The most distinctive feature of this site is a phenylalanine that juts from a helix, with a histidine one turn along and small alanines and acidic residues on its other side. The target is a short chain dehydrogenase-like domain-containing protein from Sphingomonas, and the binder is a nanobody (VHH). All structures and outcomes here come from computation, with no assay behind them.

Target sequence: MVRLTLESDGDIVSLIRRAEAESIVVVVQASANALWTALARAAIPPLAIERAPDCRVNAVFAEEGAREDDVDAAAVFLDHARSTTGQIIDVRPPGLG

Starting nanobody: QVQLVESGGGLVQSGDSLRLSCTASGRTFNILMMGWYRQAPGKRRELVADILDDGSIIYADSVKGRFTISRDNTKDTVYLQMNSLKPEDTAVYYCNALTGTDKNIYWGKGTQVTVSS

Predicted structure:
Amino acid sequence: MVRLTLESDGDIVSLIRRAEAESIVVVVQASANALWTALARAAIPPLAIERAPDCRVNAVFAEEGAREDDVDAAAVFLDHARSTTGQIIDVRPPGLG
Amino acid sequence: QVQLVESGGGLVQSGDSLRLSCTASGRTFNILMMGWYRQAPGKRRELVADILDDGSIIYADSVKGRFTISRDNTKDTVYLQMNSLKPEDTAVYYCNALTGTDKNIYWGKGTQVTVSS
Repeated sequence: MVRLTLESDGDIVSLIRRAEAESIVVVVQASANALWTALARAAIPPLAIERAPDCRVNAVFAEEGAREDDVDAAAVFLDHARSTTGQIIDVRPPGLG
Repeated sequence: QVQLVESGGGLVQSGDSLRLSCTASGRTFNILMMGWYRQAPGKRRELVADILDDGSIIYADSVKGRFTISRDNTKDTVYLQMNSLKPEDTAVYYCNALTGTDKNIYWGKGTQVTVSS
């Protein structure tokens, strides 16, 4: 398993294509660039198809203020779920109550 | 919305056993994963064990062979049998769940496990 972190304005295609693993989980950090975020999200299913069946590709999109524990738990699930590819989990900050 | 309630923590001696349980209530349809994490003072919360809806089980290396996770889907309850406890296992143990309907992570409030030498 490889967990990759993608910072704002990074190249998600190059990041995923370079990785050599049976399971890739990309943690996409929050970005003020809404277009970039939308393009990164849109790239996940096609990249998962490109890497199938030998490599699963899934992503966690961390919203601003998301808890690290929630991001980690989402990434762990995506790595452990062997039938899962091309999936996205959005992690939001917790509500204030 | 899902609530998780842990029980079974306590103070024990090295070599003892404890069994933790965690029951999910609320909108518990389609729970994809339930598991246990732990957090010792000054450390990040770390995975102890996960059980997925397909029955897959994953353990942290530090607990393999000593801890056993199991799940009763009819009651939305997960258990952690902790054998051969060591002082290094001292932590607050948190139950978590990932729901499939809203893909949210839920956490319990935690239960303290203290292992004295």

Numbering is sequential along each chain and follows no antibody scheme. The phenylalanine is target F77, and the histidine is target H80. Every swap is made in the nanobody and compared with the reference, meaning the best design so far, which begins as the starting sequence.

## Round 1: I105V

Binder I105, in CDR3, rests on the target helix at D70, A73 and A74. With valine there, the nanobody is predicted to be a worse binder than the reference, so isoleucine stays.

V105 keeps target D70 and A73 but loses A74, while binder K103 settles against target I89. Valine is one carbon shorter, and probably cannot cover the shallow surface that the two alanines offer.

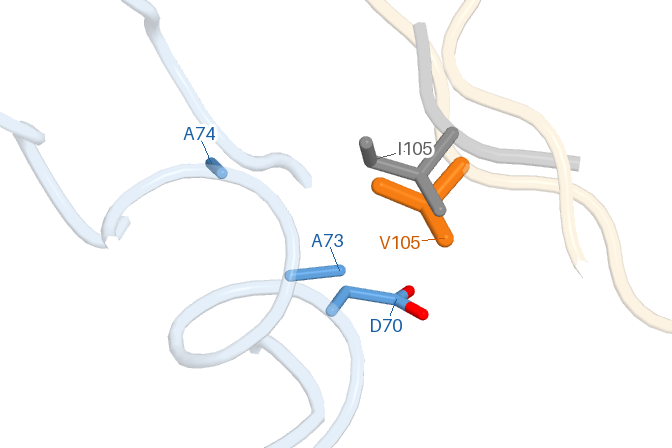
I105V beside target D70, A73 and A74, with the old side chain in gray, the new one in orange and target residues in blue. The close-ups each come from a single predicted structure, whose polar contacts are dashed; only those that persist from model to model count as bonds in the text.

## Round 2: I105L

The same isoleucine, lying across target D70, A73 and A74, becomes its isomer leucine. The modelled interaction is badly undermined, and the swap is dropped.

L105 touches the same residues, so the contacts do not explain the loss. Shape may matter: isoleucine branches next to the backbone and leucine one carbon farther out, which changes both the fit and the backbone preference.

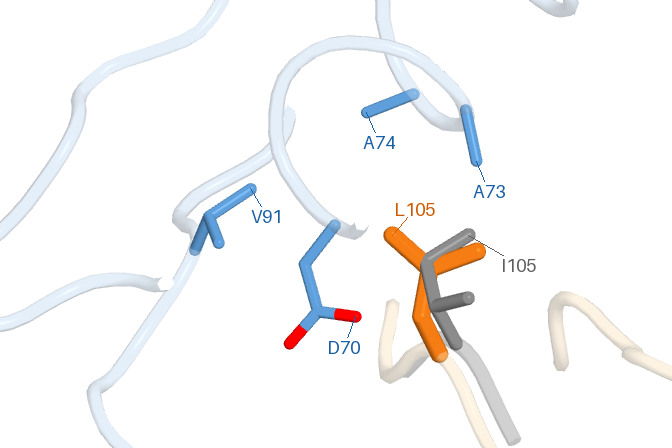
I105L with target D70, A73, A74 and V91.

## Round 3: I105Y

Tyrosine now replaces I105 over target D70 and the alanine pair. Predicted affinity declines steeply from the reference, which stands.

The variant has no reliable docked arrangement, so there are no new contacts to read. A long, rigid ring ending in a hydroxyl may be hard to accommodate this close to the helix.

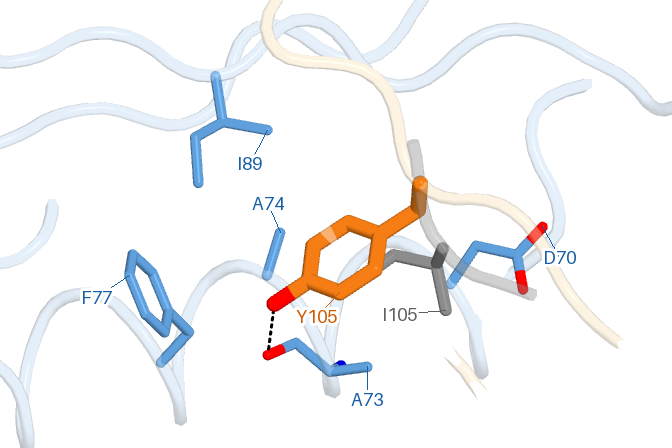
I105Y with target D70, A73, A74, F77 and I89.

## Round 4: N96K

Binder N96, at the base of CDR3, only grazes target A73. Against the reference, N96K loses on predicted affinity and is set aside.

K96 is just as marginal a contact, although binder Y37 gains a hydrogen bond to target D72. The lysine finds no salt bridge despite the acidic helix, so it may be bringing a charge near the interface with nothing to compensate it.

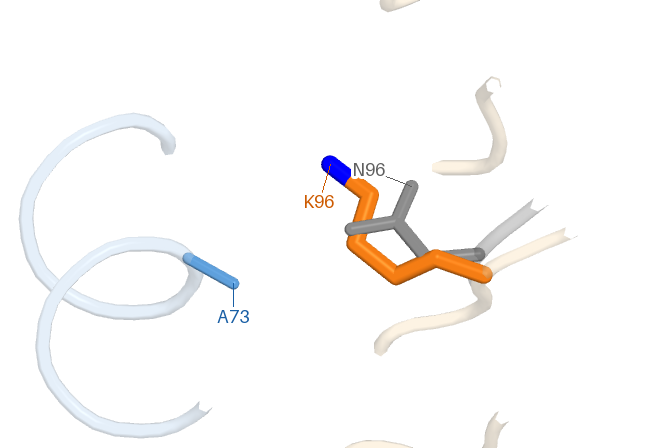
N96K beside target A73.

## Round 5: M33S/I58V

Binder M33 in CDR1 leans on target F77, and I58 in CDR2 lies against target H80. Shrinking both is an affinity-neutral change in the prediction, and the reference is kept.

S33 still meets F77 and V58 still meets H80, while binder I105 slips off target A73. The pair tolerates less bulk, though a tie could conceal opposing effects.

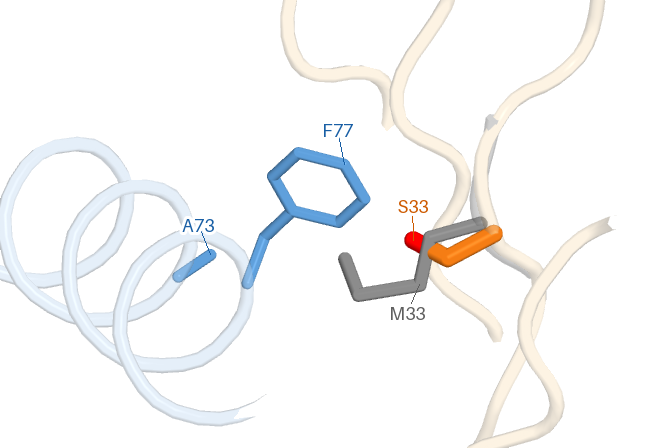
M33S with target A73 and F77.

## Round 6: L32V/K103L

Binder L32 in CDR1 touches target F77, while K103 in CDR3 brushes the target stretch from Q87 to D90. Predicted binding moves in neither direction, so neither swap is adopted.

V32 retains F77, and L103 sits against target I89. Leucine is a natural partner for isoleucine, but this added hydrophobic contact brings no net benefit in combination with V32.

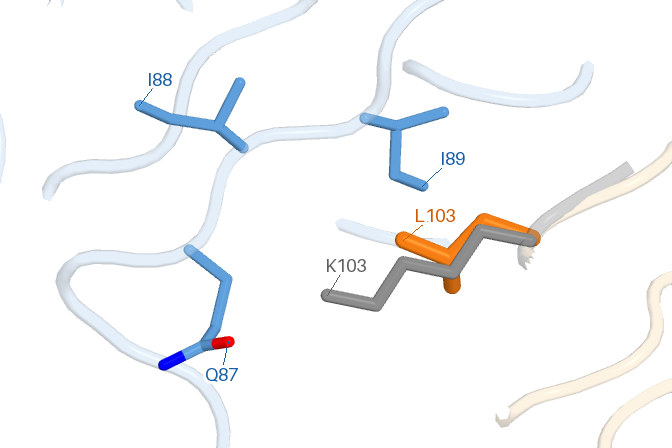
K103L with target Q87, I88 and I89.

## Round 7: L98K

Binder L98 is the CDR3 residue that presses on target F77. The lysine variant is predicted to be a far worse binder than the reference, and leucine remains.

No trustworthy pose emerges. The likely problem is that a compact hydrophobic partner for the ring gives way to a charged group that is costly to take out of water.

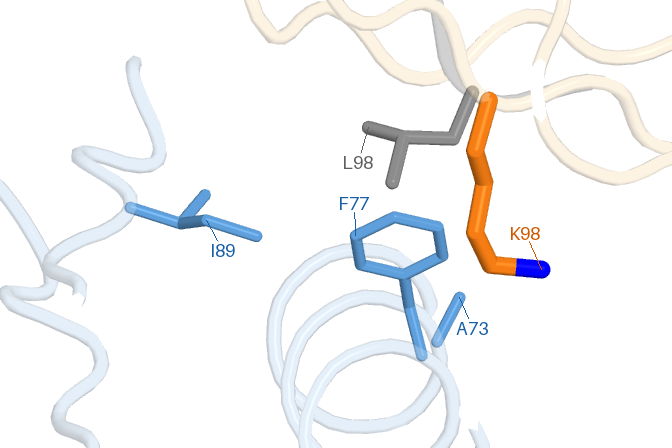
L98K with target A73, F77 and I89.

## Round 8: I105F

Phenylalanine takes the place of I105 on target D70, A73 and A74. The swap weakens the computed interaction and is not kept.

F105 covers both alanines but loses D70. It fares less badly than tyrosine, which suggests the hydroxyl adds a penalty, yet a flat ring still seems a poorer fit than isoleucine.

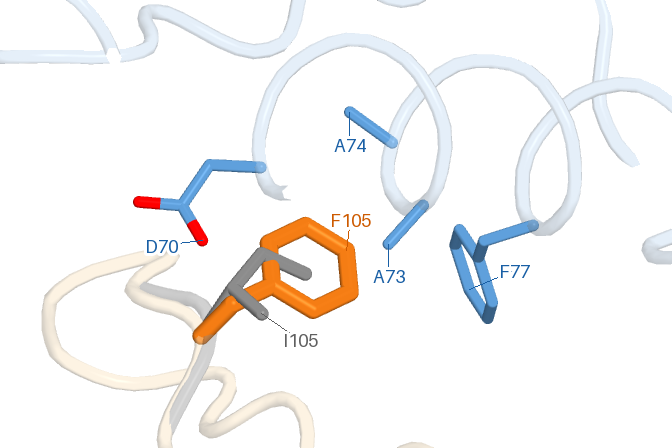
I105F with target D70, A73, A74 and F77.

## Round 9: M34I

Binder M34, in CDR1, has no consistent contact with the target. Predicted affinity improves over the reference, and M34I is carried forward.

I34 makes no steady contact either, but neighbouring M33 now reaches target V76, and binder I105 leaves target A73. This position usually points into a nanobody's core. A stiffer, branched side chain there may reposition the binding face, though that is only an inference.

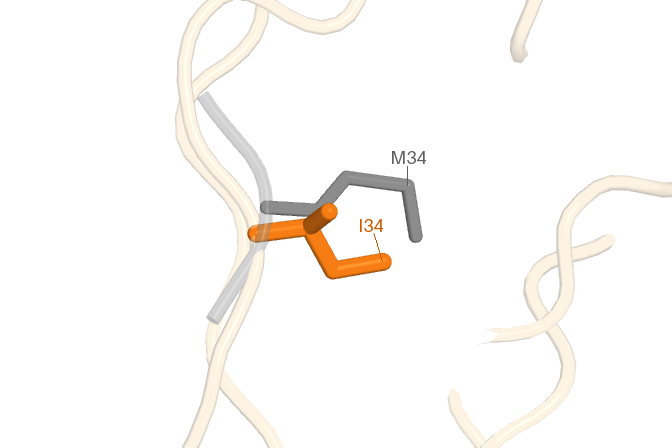
M34I, with no target residue close enough to be drawn.

## Round 10: I58V

On the M34I background, binder I58, which lies against target H80, is shortened to valine. The variant wins on predicted affinity and becomes the reference.

V58 keeps H80, and the surroundings rearrange. Binder D50 gains a hydrogen bond to target H80, binder L47 meets target V76, and binder W107 meets target A73. Meanwhile binder M33 loses V76 and L52 loses F77. Trimming a carbon plausibly lets the helix seat differently. The same swap was part of the tie in round 5, but alongside M33S and without M34I, so context may matter.

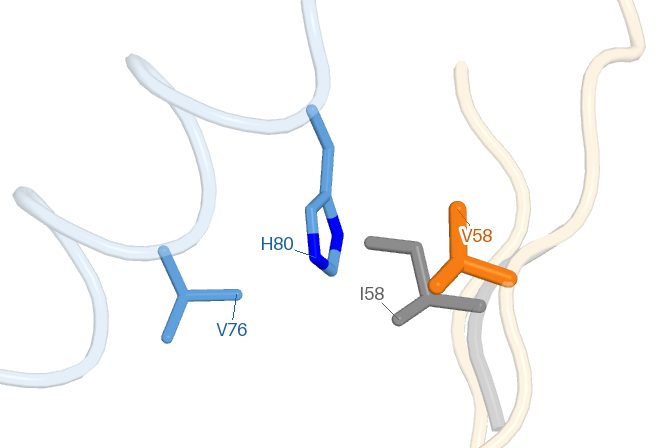
I58V with target V76 and H80.

## Round 11: L52K

Binder L52, in CDR2, now covers target H80 and A81 at the end of the helix. Lysine is predicted to be a strongly affinity-reducing change and is discarded.

K52 holds on to H80 but loses A81. A branched hydrophobic group probably suits this patch better, and a positive charge may be unwelcome with target R82 nearby.

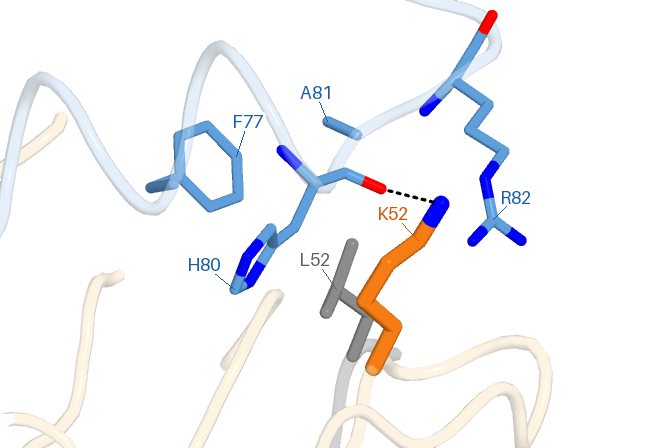
L52K with target F77, H80, A81 and R82.

## Round 12: L32M

Binder L32, against target F77, becomes the more flexible methionine. Predicted binding stays level, and the reference is unchanged.

M32 makes the same contact. Together with the valine in round 6, this suggests that the position needs no exact shape.

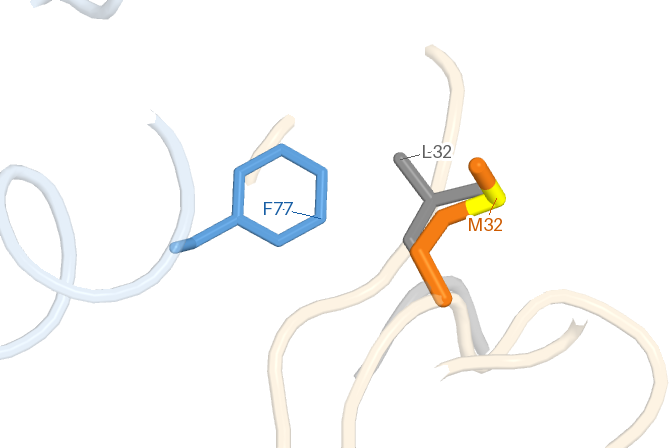
L32M beside target F77.

## Round 13: L32H/V58G

Binder L32 touches target F77, and V58 touches target H80. The histidine and glycine variant is predicted to be about as good a binder as the reference, which stays in place.

H32 remains on F77, G58 has no lasting contact, and binder K103 moves onto F77. Hydrophobic contact from position 58 appears dispensable in this combination, although the new K103 contact could be compensating.

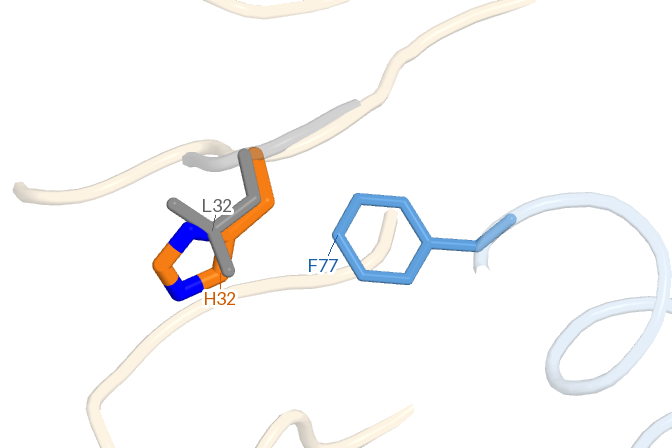
L32H beside target F77.

## Round 14: L98W

Tryptophan replaces binder L98 against target F77. The predicted interaction is severely undermined, so leucine stays.

W98 keeps F77 and also reaches target I89, so touching more residues is no guarantee of a better fit. The large indole may crowd the surrounding contacts. Taken with L98K, this points to a position sensitive to both size and charge.

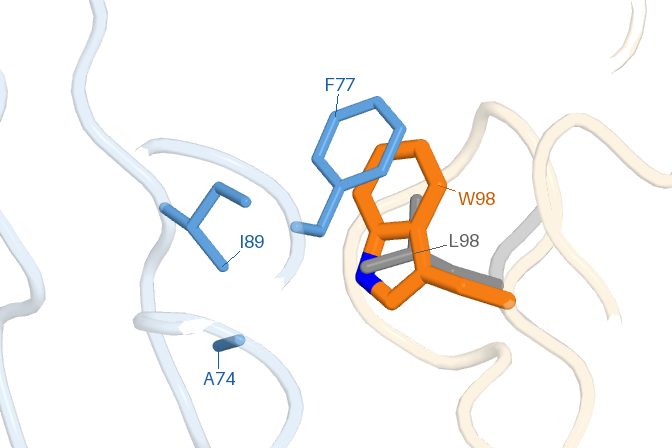
L98W with target A74, F77 and I89.

## Round 15: M33S/V58N

Binder M33 sits on target F77 and V58 on target H80, and both become polar. Computed affinity shows an improvement over the reference, and both swaps are carried forward.

S33 stays on F77, N58 adds a hydrogen bond to H80 while still lying against it, and binder L52 regains F77. Histidine can donate or accept a hydrogen bond, making an amide a good partner. That is an appealing explanation, but neither swap is tested alone, so the gain belongs to the pair.

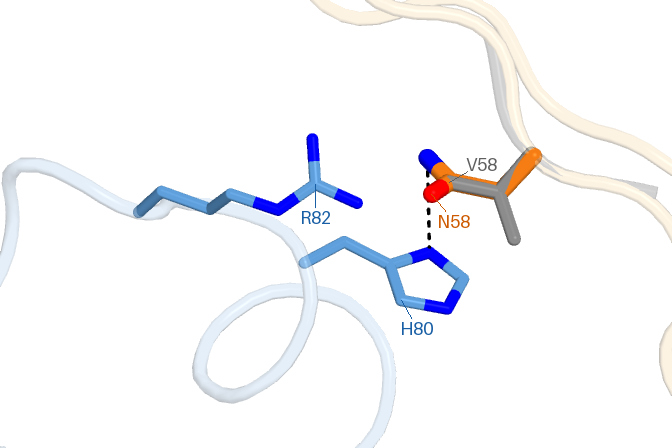
V58N with target H80 and R82.

## Round 16: I105W

In the current reference, binder I105 touches target D70 and A74. The tryptophan variant loses on predicted affinity and is not retained.

W105 lies over target A73, A74 and F77 but gives up D70, as phenylalanine did. Losing D70 cannot be the whole story at this position, since valine and leucine kept it and also fell behind. Isoleucine's particular length and branching seem the best match.

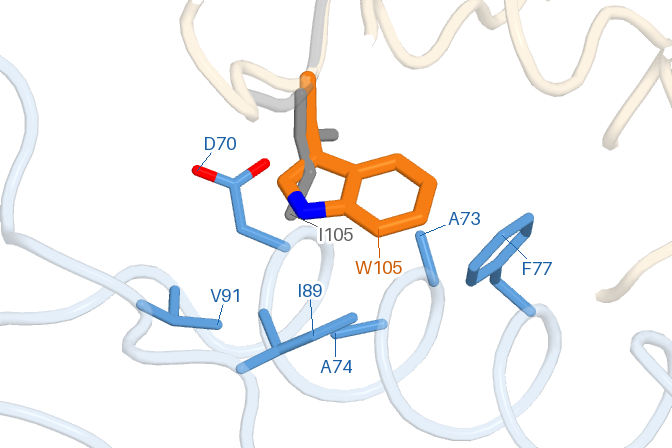
I105W with target D70, A73, A74, F77, I89 and V91.

## Round 17: D50K

Binder D50, in CDR2, hydrogen bonds to target H80. Reversing its charge sharply reduces affinity in the prediction, so aspartate is kept.

The complex can no longer be modelled with confidence. Lysine cannot accept a hydrogen bond from the histidine, and it probably forces a longer, positive side chain into a space suited to a short acidic one.

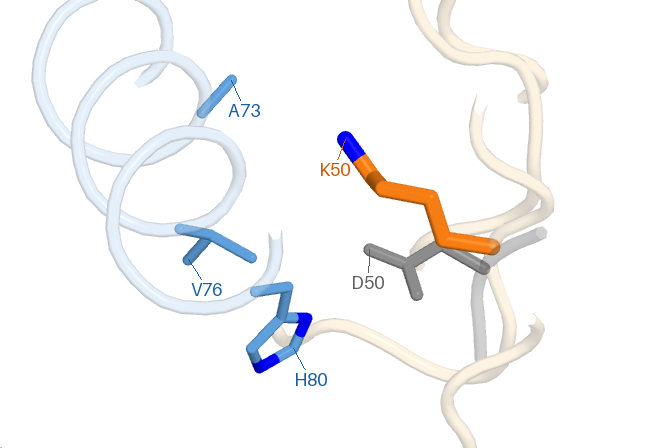
D50K with target A73, V76 and H80.

## Round 18: L52V

Binder L52 spans target F77, H80 and A81. With valine, predicted binding shifts neither up nor down appreciably, and the reference holds.

V52 loses F77 but keeps H80 and A81. Binder D50 now also rests against H80, and binder N104 hydrogen bonds to target R92, which may offset the loss. Compared with lysine, this suggests that staying hydrophobic matters more here than exact size.

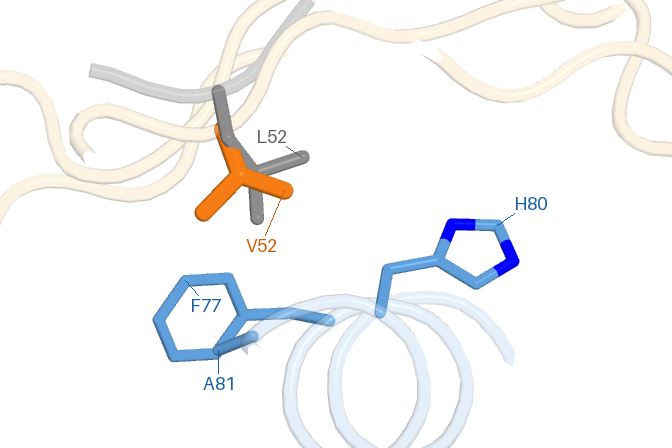
L52V with target F77, H80 and A81.

## Round 19: T99G

Binder T99, in CDR3, makes no stable contact with the target. The glycine variant is predicted to bind about as well as the reference and is not adopted.

G99 makes none either. The threonine side chain appears to contribute little, despite sitting next to the sensitive L98.

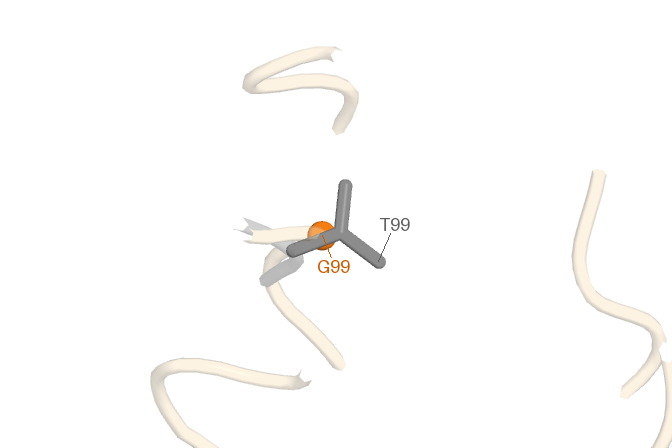
T99G, with no target residue near enough to be drawn.

## The overall best design

The best design comes from round 15 and differs from the start by M33S/M34I/I58N, with position 58 passing through valine on the way. It is predicted to bind far better than the start, and its interface is modelled with confidence.

Final sequence: QVQLVESGGGLVQSGDSLRLSCTASGRTFNILSIGWYRQAPGKRRELVADILDDGSINYADSVKGRFTISRDNTKDTVYLQMNSLKPEDTAVYYCNALTGTDKNIYWGKGTQVTVSS

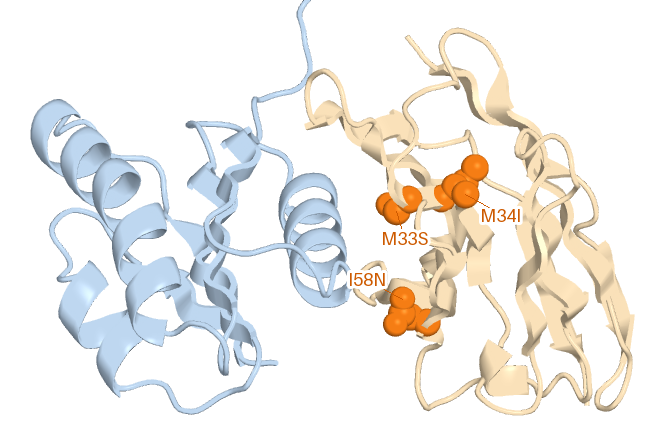
The whole final complex, with the target in pale blue, the binder in pale orange and side chains that differ from the start as orange spheres.

## What this target wants

The predictions favor surrounding target F77 with modestly sized side chains, here binder L32, S33, L52 and L98. Position 98 does best as leucine, with lysine and tryptophan both very costly. Position 52 accepts leucine or valine but not lysine, and position 32 is permissive.

At target H80 they favor hydrogen-bonding partners: aspartate at binder 50, and asparagine at 58 in combination with serine at 33. Over target D70 and A74, isoleucine at binder 105 beats every smaller, isomeric or aromatic replacement tried. Isoleucine is also favored at binder 34, apparently through an indirect effect.

The framework completes the modelled interface. Binder R44 and R45 form salt bridges with target E68 and D69, Y37 and L47 cover target A73 and V76, and W107 hydrogen bonds to target D70. None of these is varied, so their individual importance is untested.

The predictions argue against aromatic bulk at binder 98 and 105, and against lysine at 50, 52, 96 and 98, however inviting the target's acidic helix looks.